Designing a minibinder against a Thermoplasmatales N-acetyltransferase domain

The target is an N-acetyltransferase domain-containing protein from Thermoplasmatales. Its site is largely helical, with nonpolar side chains set among many charged ones. The binder is a 93-residue miniprotein that meets it with two helices. All structures here are computed models, and the binding outcomes are predictions drawn from them, not measurements.

Target sequence: MKDKVVVREMSAADIDGSVDLILRLKKLNGEFDSIFVVSDKAKKDAEDRLKEAVKNPERHISLLAERGGKVLGVMLINILDRCYYLPEKEARITDFYIMPEFRRSGAGKMLISRSYEELKKRKISIITAEFPSQNLIALRFYKSLGYREIVGIYGKVLEEE

Starting binder sequence: ESEEEEEEDFFEDALSYARDMLEDAKERFEELADNEDPSPEERREALEELRRDLRELQEFLERFISRHGVNSDDFDRVRERMEELQEEFEDFV

A model of the two together, with the target as the first chain:
Amino acid sequence: MKDKVVVREMSAADIDGSVDLILRLKKLNGEFDSIFVVSDKAKKDAEDRLKEAVKNPERHISLLAERGGKVLGVMLINILDRCYYLPEKEARITDFYIMPEFRRSGAGKMLISRSYEELKKRKISIITAEFPSQNLIALRFYKSLGYREIVGIYGKVLEEE
Amino acid sequence: ESEEEEEEDFFEDALSYARDMLEDAKERFEELADNEDPSPEERREALEELRRDLRELQEFLERFISRHGVNSDDFDRVRERMEELQEEFEDFV
């Protein structure tokens, strides 16, 4: 009997495995822009963030893909107020990572589909995603799903004296 | 948990990104080659995107190998396959 990939909501028991994946994502981001420098506190930051997300489902949707109990993909979503605009809420994917072995298996689309189910329950009609602009795999993935660029964030690192 | 395992995971992630870029480029090239009747604008846009992505993959590989001192058969194989695809693309155009 071979285990199937299962997509489900994250629980406290899943935090350790999910932290590992988030750290892999954050470390890889540095290859897209040098502004993404992973700190010595990154593991603790990820742990604290996930504990907060699991405890506060009104403001977070935390999903994972697993096989035989091992976390192999994560998707973290913040529920945000759209101040000044309607509709009043949007869901923003802030982290989306899948172990390389699973990327061609459809797990990414399974996580996306599950997120749409969760948003429908909450009557949230806007989903956005954030990712390093030079990550062309992420760009093409979201474009293939009908996402478009809505907001630009342009940055400059100021020189020290 | 060990620093050696973390380095291996990091290299695996970078390699996976490069392989995904290559595979995606191959699929888009095959679709372009199989499209019997694209509009001129659709053809131009597809060609420009493919050229850009192959250039970005080449630059990613060069930067990663240089920055981290990588000497890996896996990265060499991806570079070789990328170069082969670039030659096929140039023959197609």
């Amino acid at each position: 009997m071979k285990d199937k990939v299962v997509v489900r909501e994250m629980s406290a028991a899943d935090i350790d495995g999910s932290v590992d994946l988030i750290l892999r994502l954050k470390k890889l981001n540095g290859e897209f822009d040098s502004i993404f420098v992973v700190s010595d506190k990154a593991k603790k930051d990820a742990e604290d963030r996930l504990k907060e997300a699991v405890k506060n489902p009104e403001r977070h949707i935390s999903l994972l893909a697993e096989r035989g109990g091992k976390v192999l993909g994560v998707m973290l979503i913040n529920i945000l107020d759209r101040c000044y605009y309607l509709p009043e809420k949007e869901a923003r994917i802030t982290d989306f990572y899948i172990m390389p072995e699973f990327r061609r298996s459809g797990a990414g689309k399974m996580l996306i589909s599950r997120s749409y189910e969760e948003l429908k329950k909450r009557k949230i009609s806007i989903i956005t995603a954030e990712f390093p602009s030079q990550n062309l795999i992420a760009l093409r993935f979201y474009k293939s799903l009908g996402y478009r660029e809505i907001v630009g964030i342009y940055g400059k690192v100021l020189e020290e004296e | 948990e060990s620093e050696e395992e973390e380095e291996e995971d990091f290299f695996e992630d970078a390699l996976s990104y490069a392989r995904d870029m290559l595979e995606d480029a191959k699929e888009r090239f095959e679709e372009l080659a199989d499209n019997e009747d694209p509009s001129p604008e659709e053809r131009r846009e597809a060609l420009e995107e493919l050229r850009r992505d192959l250039r970005e993959l080449q630059e990613f590989l060069e930067r990663f190998i240089s920055r981290h001192g990588v000497n890996s058969d896996d990265f060499d194989r991806v570079r070789e396959r990328m170069e082969e695809l670039q030659e096929e693309f140039e023959d197609f155009v």

The target offers a nonpolar surface made of Leu28, Phe32, Leu136 and Ile137, with Tyr97 and Pro100 also in the site. Its charged residues include Arg24, Lys27, Arg103, Arg104, Arg140 and the acidic Glu31. Every edit below is to the binder and is made on the running best, initially the starting design.

1. Effect of Met21→Trp/Phe64→Tyr on predicted target engagement: greatly reduced relative to the starting design. Binder Met21, in helix 1, lies against the target's Leu136 and Ile137, while Phe64, in helix 2, rests on the target's Glu31. The variant cannot be placed on the target with confidence, so it has no new contacts to read. A rigid indole may not fit where flexible methionine does, but the added hydroxyl at position 64 could also be responsible.

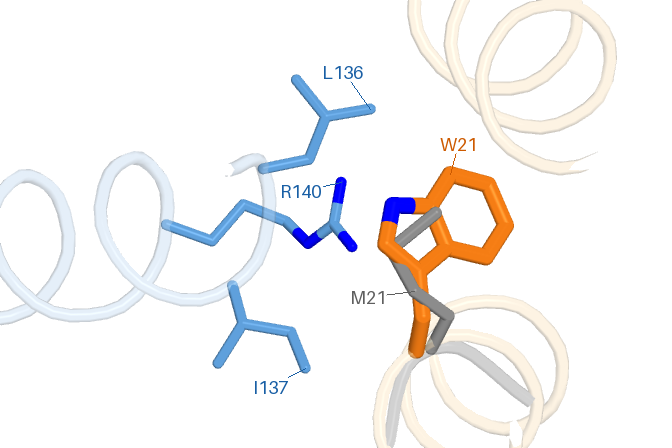
Met21→Trp beside target Leu136, Ile137 and Arg140, with the old side chain in gray, the new in orange and target residues in blue. Only one of the repeated predictions is pictured each time, with dashes for its possible hydrogen bonds; the text goes by what most predictions agree on, which may be fewer bonds.

2. The binder carrying Ser16→Ala/Asp24→Ala roughly matches the running best in predicted binding. Both positions are in helix 1. Ala16 keeps the serine's contact with target Pro100 but cannot hydrogen-bond to Arg103, and Ala24 only grazes target Arg140, with which the aspartate formed a salt bridge. These polar links may be worth little, or alanine's preference for helices may offset their loss. The edits are not kept.

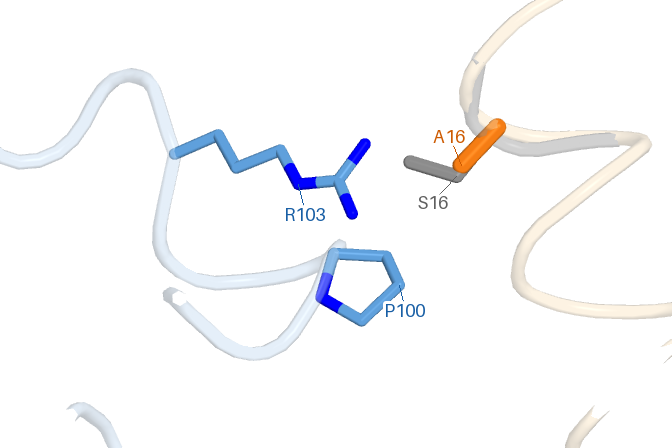
Ser16→Ala with target Pro100 and Arg103.

3. In complex with the target, the Tyr17→Glu/Asp24→Trp/Arg67→His variant is predicted to lose a great deal of affinity. Binder Tyr17, in helix 1, packs against target Phe32, Asn135 and Ile137 and hydrogen-bonds to the backbone of Leu136. Binder Asp24 and Arg67 pair with target Arg140 and Glu31, respectively. No reliable complex emerges after the edits. Putting a carboxylate on a nonpolar surface in place of an aromatic ring is a likely cost, though both salt-bridging residues go at the same time.

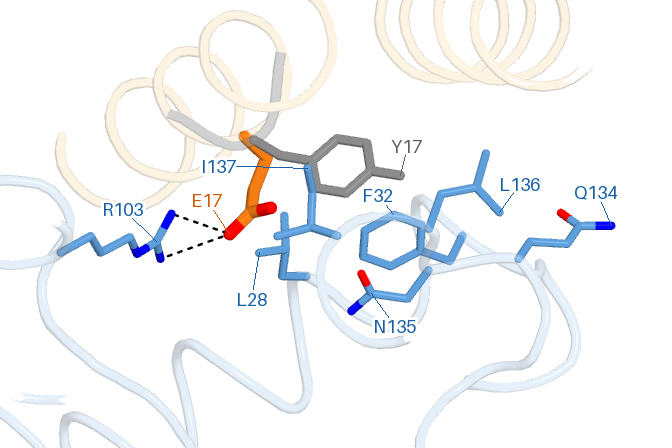
Tyr17→Glu among target residues including Phe32, Asn135, Leu136 and Ile137.

4. Effect of Arg28→Tyr/Asp53→Ala on predicted target engagement: improved over the running best. Binder Arg28, in helix 1, holds a positive charge close to target Arg140, and tyrosine keeps the packing without that repulsion. In helix 2, Ala53 gives up the aspartate's salt bridge to the same arginine and hardly reaches it. Relief of like-charge crowding is a plausible explanation, although neither edit is tested alone. Both are carried forward.

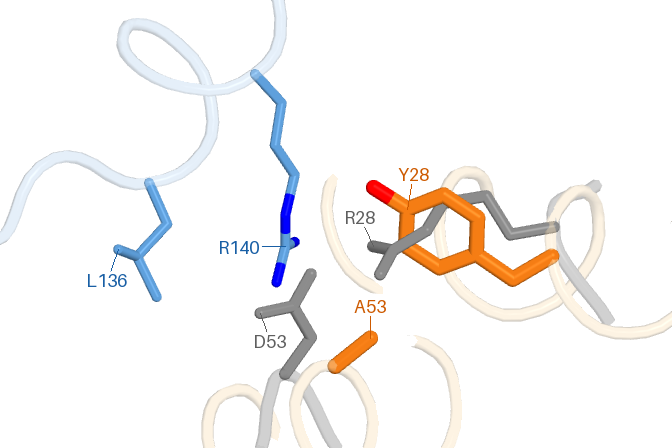
Arg28→Tyr/Asp53→Ala with target Leu136 and Arg140.

5. With Asp9→Tyr/Asp13→Trp, the binder is predicted to fall far short of the running best. Both helix 1 aspartates form salt bridges with target Arg24. In the running best, Asp13 also pairs with target Arg103, hydrogen-bonds to Tyr97 and touches Leu28. The variant's binding mode is too uncertain to interpret, but large neutral rings seem poor substitutes for small acids beside these arginines.

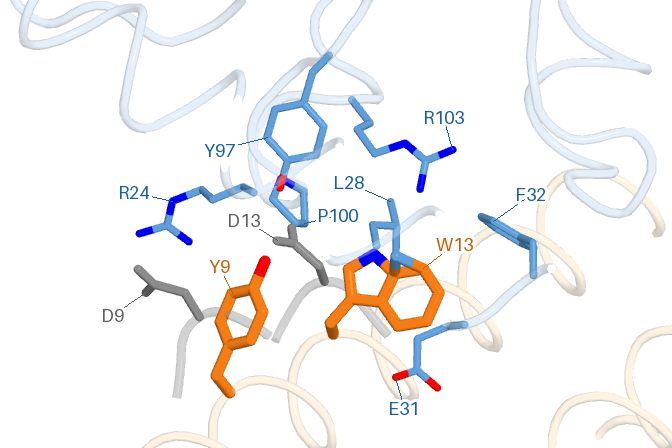
Asp9→Tyr/Asp13→Trp near target Arg24, Leu28, Tyr97 and Arg103.

6. For the modeled complex, Phe10→Glu/Ser16→Met/Asp24→Gln is a strongly affinity-reducing change. Binder Phe10, in helix 1, covers target Lys27, Leu28 and Glu31, whereas glutamate touches only Lys27. Met16 stays on Pro100 without the hydrogen bond to Arg103, and Gln24 trades the Arg140 salt bridge for contact with Ile137. The unedited Asp13 also loses Leu28, Tyr97 and Arg103, and contacts gained by helix 2 do not appear to compensate. Since positions 16 and 24 tolerate alanine in trial 2, suspicion falls on the charge at position 10 or the larger side chains at the other two.

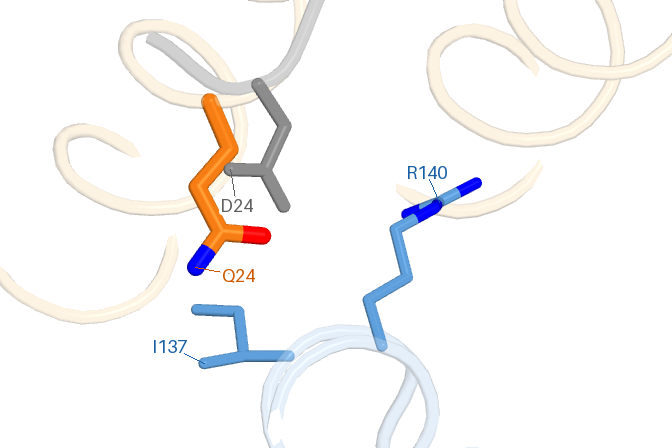
Asp24→Gln with target Ile137 and Arg140.

7. Effect of Asp13→Ile/Glu56→Trp on computed target engagement: far below the running best. Isoleucine can reproduce neither Asp13's salt bridges nor its hydrogen bond to target Tyr97. Binder Glu56, in helix 2, lies on target Leu136 and pairs with Arg140, and tryptophan replaces its charge with bulk. The model finds no convincing placement. The result echoes trial 5 in suggesting a need for Asp13, though the tryptophan may contribute.

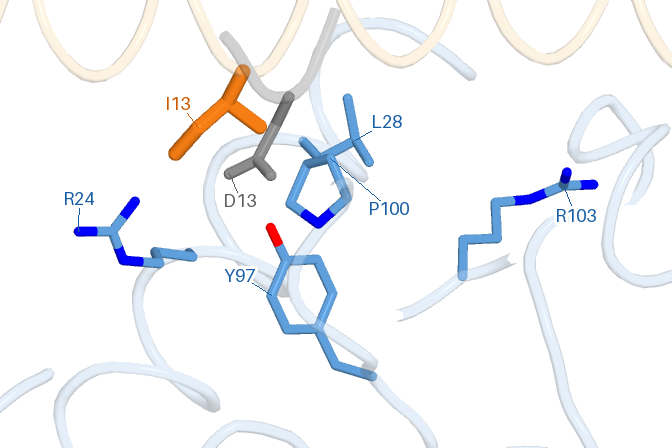
Asp13→Ile with target Arg24, Leu28, Tyr97, Pro100 and Arg103.

8. The binder carrying Phe10→Leu/Glu56→Lys is predicted to outperform the running best. Leu10 lets go of target Lys27 but stays on Leu28 and Glu31, so a nonpolar side chain here need not be aromatic. Lys56 gives up the Arg140 salt bridge, keeps the packing on Leu136 and gains a hydrogen bond to target Gln134. Binder Phe60 also settles back against target Glu31 and Phe32. The gain may come from slightly better seating of the helices or from the new hydrogen bond. Both edits are kept.

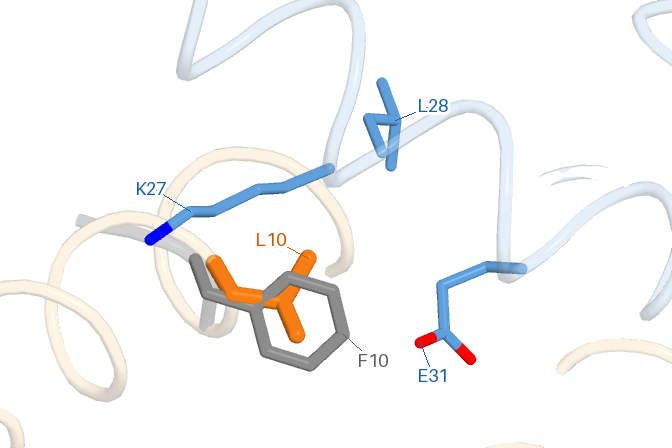
Phe10→Leu with target Lys27, Leu28 and Glu31.

9. In complex with the target, the Asp24→Ala/Ala33→Lys/Arg67→Lys variant is predicted to gain affinity. Ala24 touches target Arg140 without the former salt bridge. Position 33, in helix 1, has no persistent target contact before or after. Lys67, in helix 2, preserves the salt bridge to target Glu31 but drops the arginine's hydrogen bond to the Gly30 backbone. The contacts do not explain the improvement. All three edits join the running best.

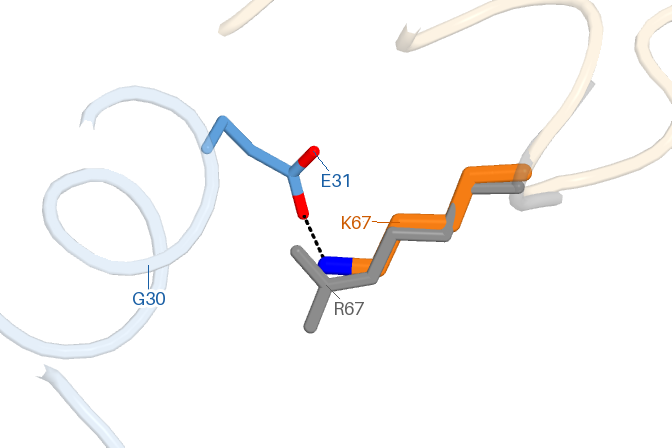
Arg67→Lys with target Gly30 and Glu31.

10. Effect of Asp13→Trp/Lys56→His/Phe64→Arg on predicted target engagement: sharply reduced relative to the running best. The edits remove the acid between target Arg24 and Arg103, the lysine that reaches Gln134 and the ring resting on Glu31. Arg64 could in principle pair with Glu31, but no trustworthy complex forms in the model. Every replacement of Asp13 so far accompanies a large decline, although always alongside other edits.

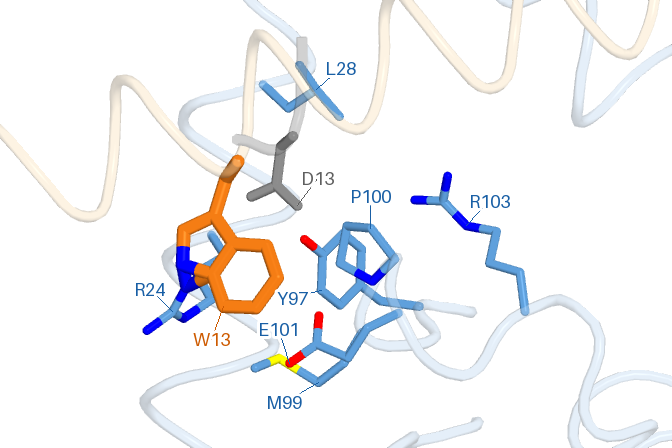
Asp13→Trp among target residues including Arg24, Tyr97, Pro100 and Arg103.

11. With Glu12→Asp/Tyr28→Gln, the binder is expected to bind about as well as the running best. Binder Glu12, in helix 1, pairs with target Arg24 and touches Pro100, but also sits near the like-charged Glu101. The shorter aspartate only brushes Arg24 and Pro100. Gln28 largely loses the tyrosine's packing and hydrogen bond with target Arg140. This suggests that the ring is not essential and that avoiding a positive charge there may matter more. Neither edit is kept.

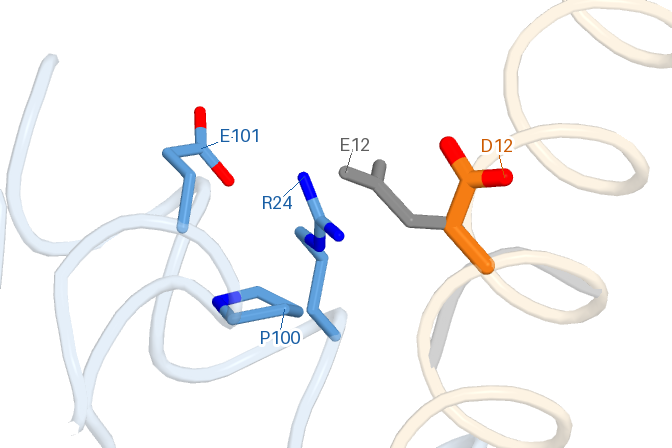
Glu12→Asp with target Arg24, Pro100 and Glu101.

12. For the modeled complex, Leu10→Arg/Ala14→Thr/Tyr17→Phe lowers affinity severely. Arginine puts a charge where leucine covers target Leu28, and threonine adds a branched side chain at a helix 1 position that just skims the same residue. Phenylalanine keeps the ring of Tyr17 but lacks the hydroxyl for its hydrogen bonds to the backbone of target Gln134 and Leu136. With no dependable model of the bound variant, any of these could be the cause.

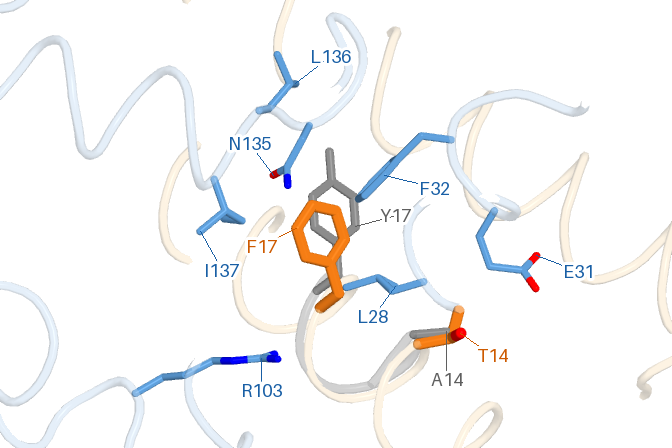
Ala14→Thr/Tyr17→Phe near target Leu28, Phe32, Leu136 and Ile137.

13. Effect of Glu12→Gln/Met21→Ile/Glu27→Val on predicted target engagement: much weaker than the running best. Gln12 and Val27, both in helix 1, make no lasting target contact, so the salt bridges to target Arg24 and Arg140 from these positions disappear. Ile21 still packs on Leu136 and Ile137, and Leu10 picks up Lys27. Trial 11 tolerates a weakened contact at position 12 but retains the charge, so losing acids on this basic surface may be the problem. Isoleucine's different shape could also count.

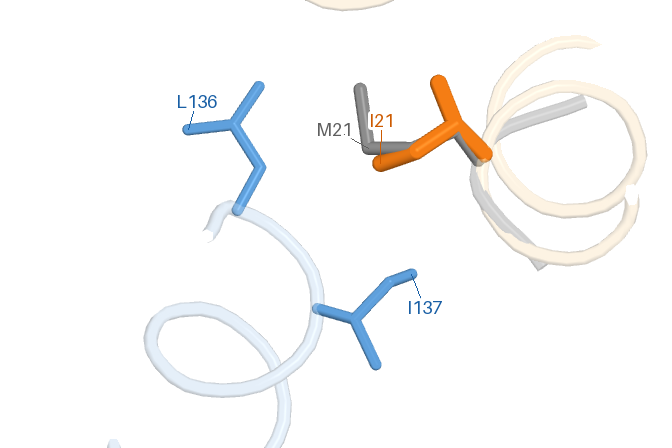
Met21→Ile with target Leu136 and Ile137.

14. The binder carrying Asp9→Gln/Glu49→Trp is predicted to underperform the running best by a wide margin. Gln9 still touches target Arg24 but cannot form a salt bridge. In helix 2, Glu49 scarcely reaches target Lys143, while Trp49 packs on Arg140. Meanwhile binder Glu27 loses its bridge to Arg140, and Tyr17 loses its contacts with Gln134 and Asn135. The new ring may be disturbing established interactions, adding to the loss of charge at position 9.

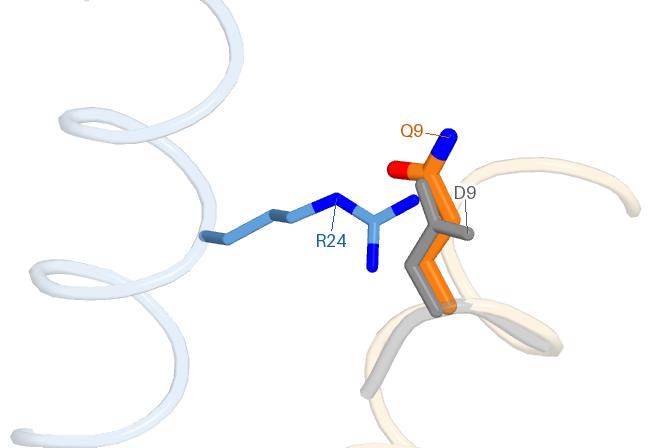
Asp9→Gln with target Arg24.

15. In complex with the target, the Glu12→Asp/Glu49→Asp/Phe64→His variant has much lower predicted affinity. Neither aspartate holds a target contact, and His64 replaces packing on target Glu31 with a hydrogen bond. Binder Ser16 loses its hydrogen bond to Arg103, Tyr17 comes away from Gln134 and Asn135, and binder Arg52 moves close to the like-charged target Lys143. New packing by Leu10 and Arg63 evidently does not make up for this. Because Asp12 is tolerated in trial 11, the other edits, or the combination, are likelier causes.

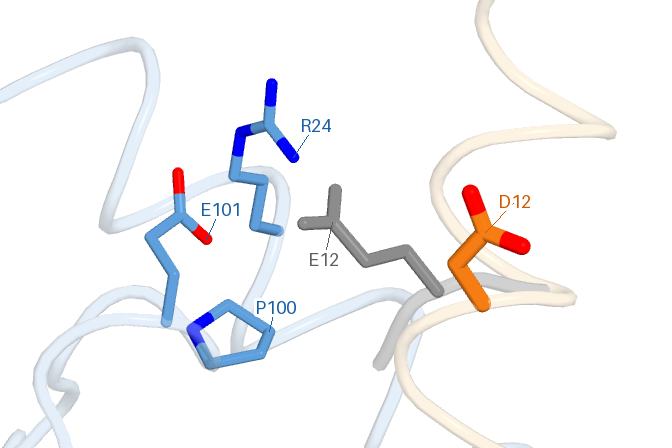
Glu12→Asp near target Arg24, Pro100 and Glu101.

16. Effect of Asp9→Gln/Glu27→Trp/Phe64→Tyr on computed target engagement: greatly reduced relative to the running best. The edits remove acids that pair with target Arg24 and Arg140 and add a hydroxyl to the ring on Glu31. The variant's position on the target is unresolved. Each of these binder positions also features in an earlier large decline, so the loss cannot be assigned to one.

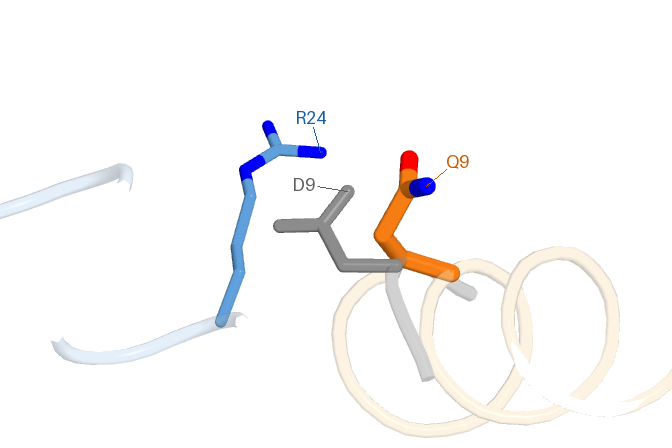
Asp9→Gln beside target Arg24.

The best design overall comes from trial 9 and carries Phe10→Leu/Asp24→Ala/Arg28→Tyr/Ala33→Lys/Asp53→Ala/Glu56→Lys/Arg67→Lys. It is predicted to bind far better than the starting design, with a confidently modeled interface.

Final binder sequence: ESEEEEEEDLFEDALSYARDMLEAAKEYFEELKDNEDPSPEERREALEELRRALRKLQEFLERFISKHGVNSDDFDRVRERMEELQEEFEDFV

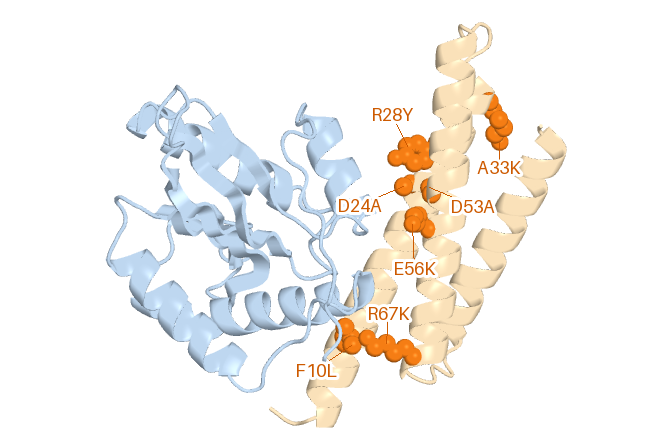
The whole final complex, with the target in pale blue, the binder in pale orange and side chains that differ from the start as orange spheres.

What this target wants must be inferred from edits made in groups. On binder helix 1, the predictions favor Asp13 between target Arg24, Arg103 and Tyr97, supported by acids at positions 9 and 12. They favor a nonpolar residue such as leucine at 10 over target Leu28, Tyr17 for both packing and backbone hydrogen bonds, and flexible Met21 on Leu136 and Ile137. Around target Arg140, they favor keeping binder Glu27 and a neutral residue at 28, while alanine serves at 24 and 53.

On helix 2, the predictions favor Lys56 reaching target Gln134, phenylalanines at 60 and 64 against the Glu31 region, and a positive side chain at 67 to pair with Glu31, which His68 also hydrogen-bonds. They disfavor charges at 10 or 17, neutral replacements for the acids facing Arg24, more polar residues at 64, and added bulk at the interface: every variant that introduces a tryptophan is predicted to bind far worse.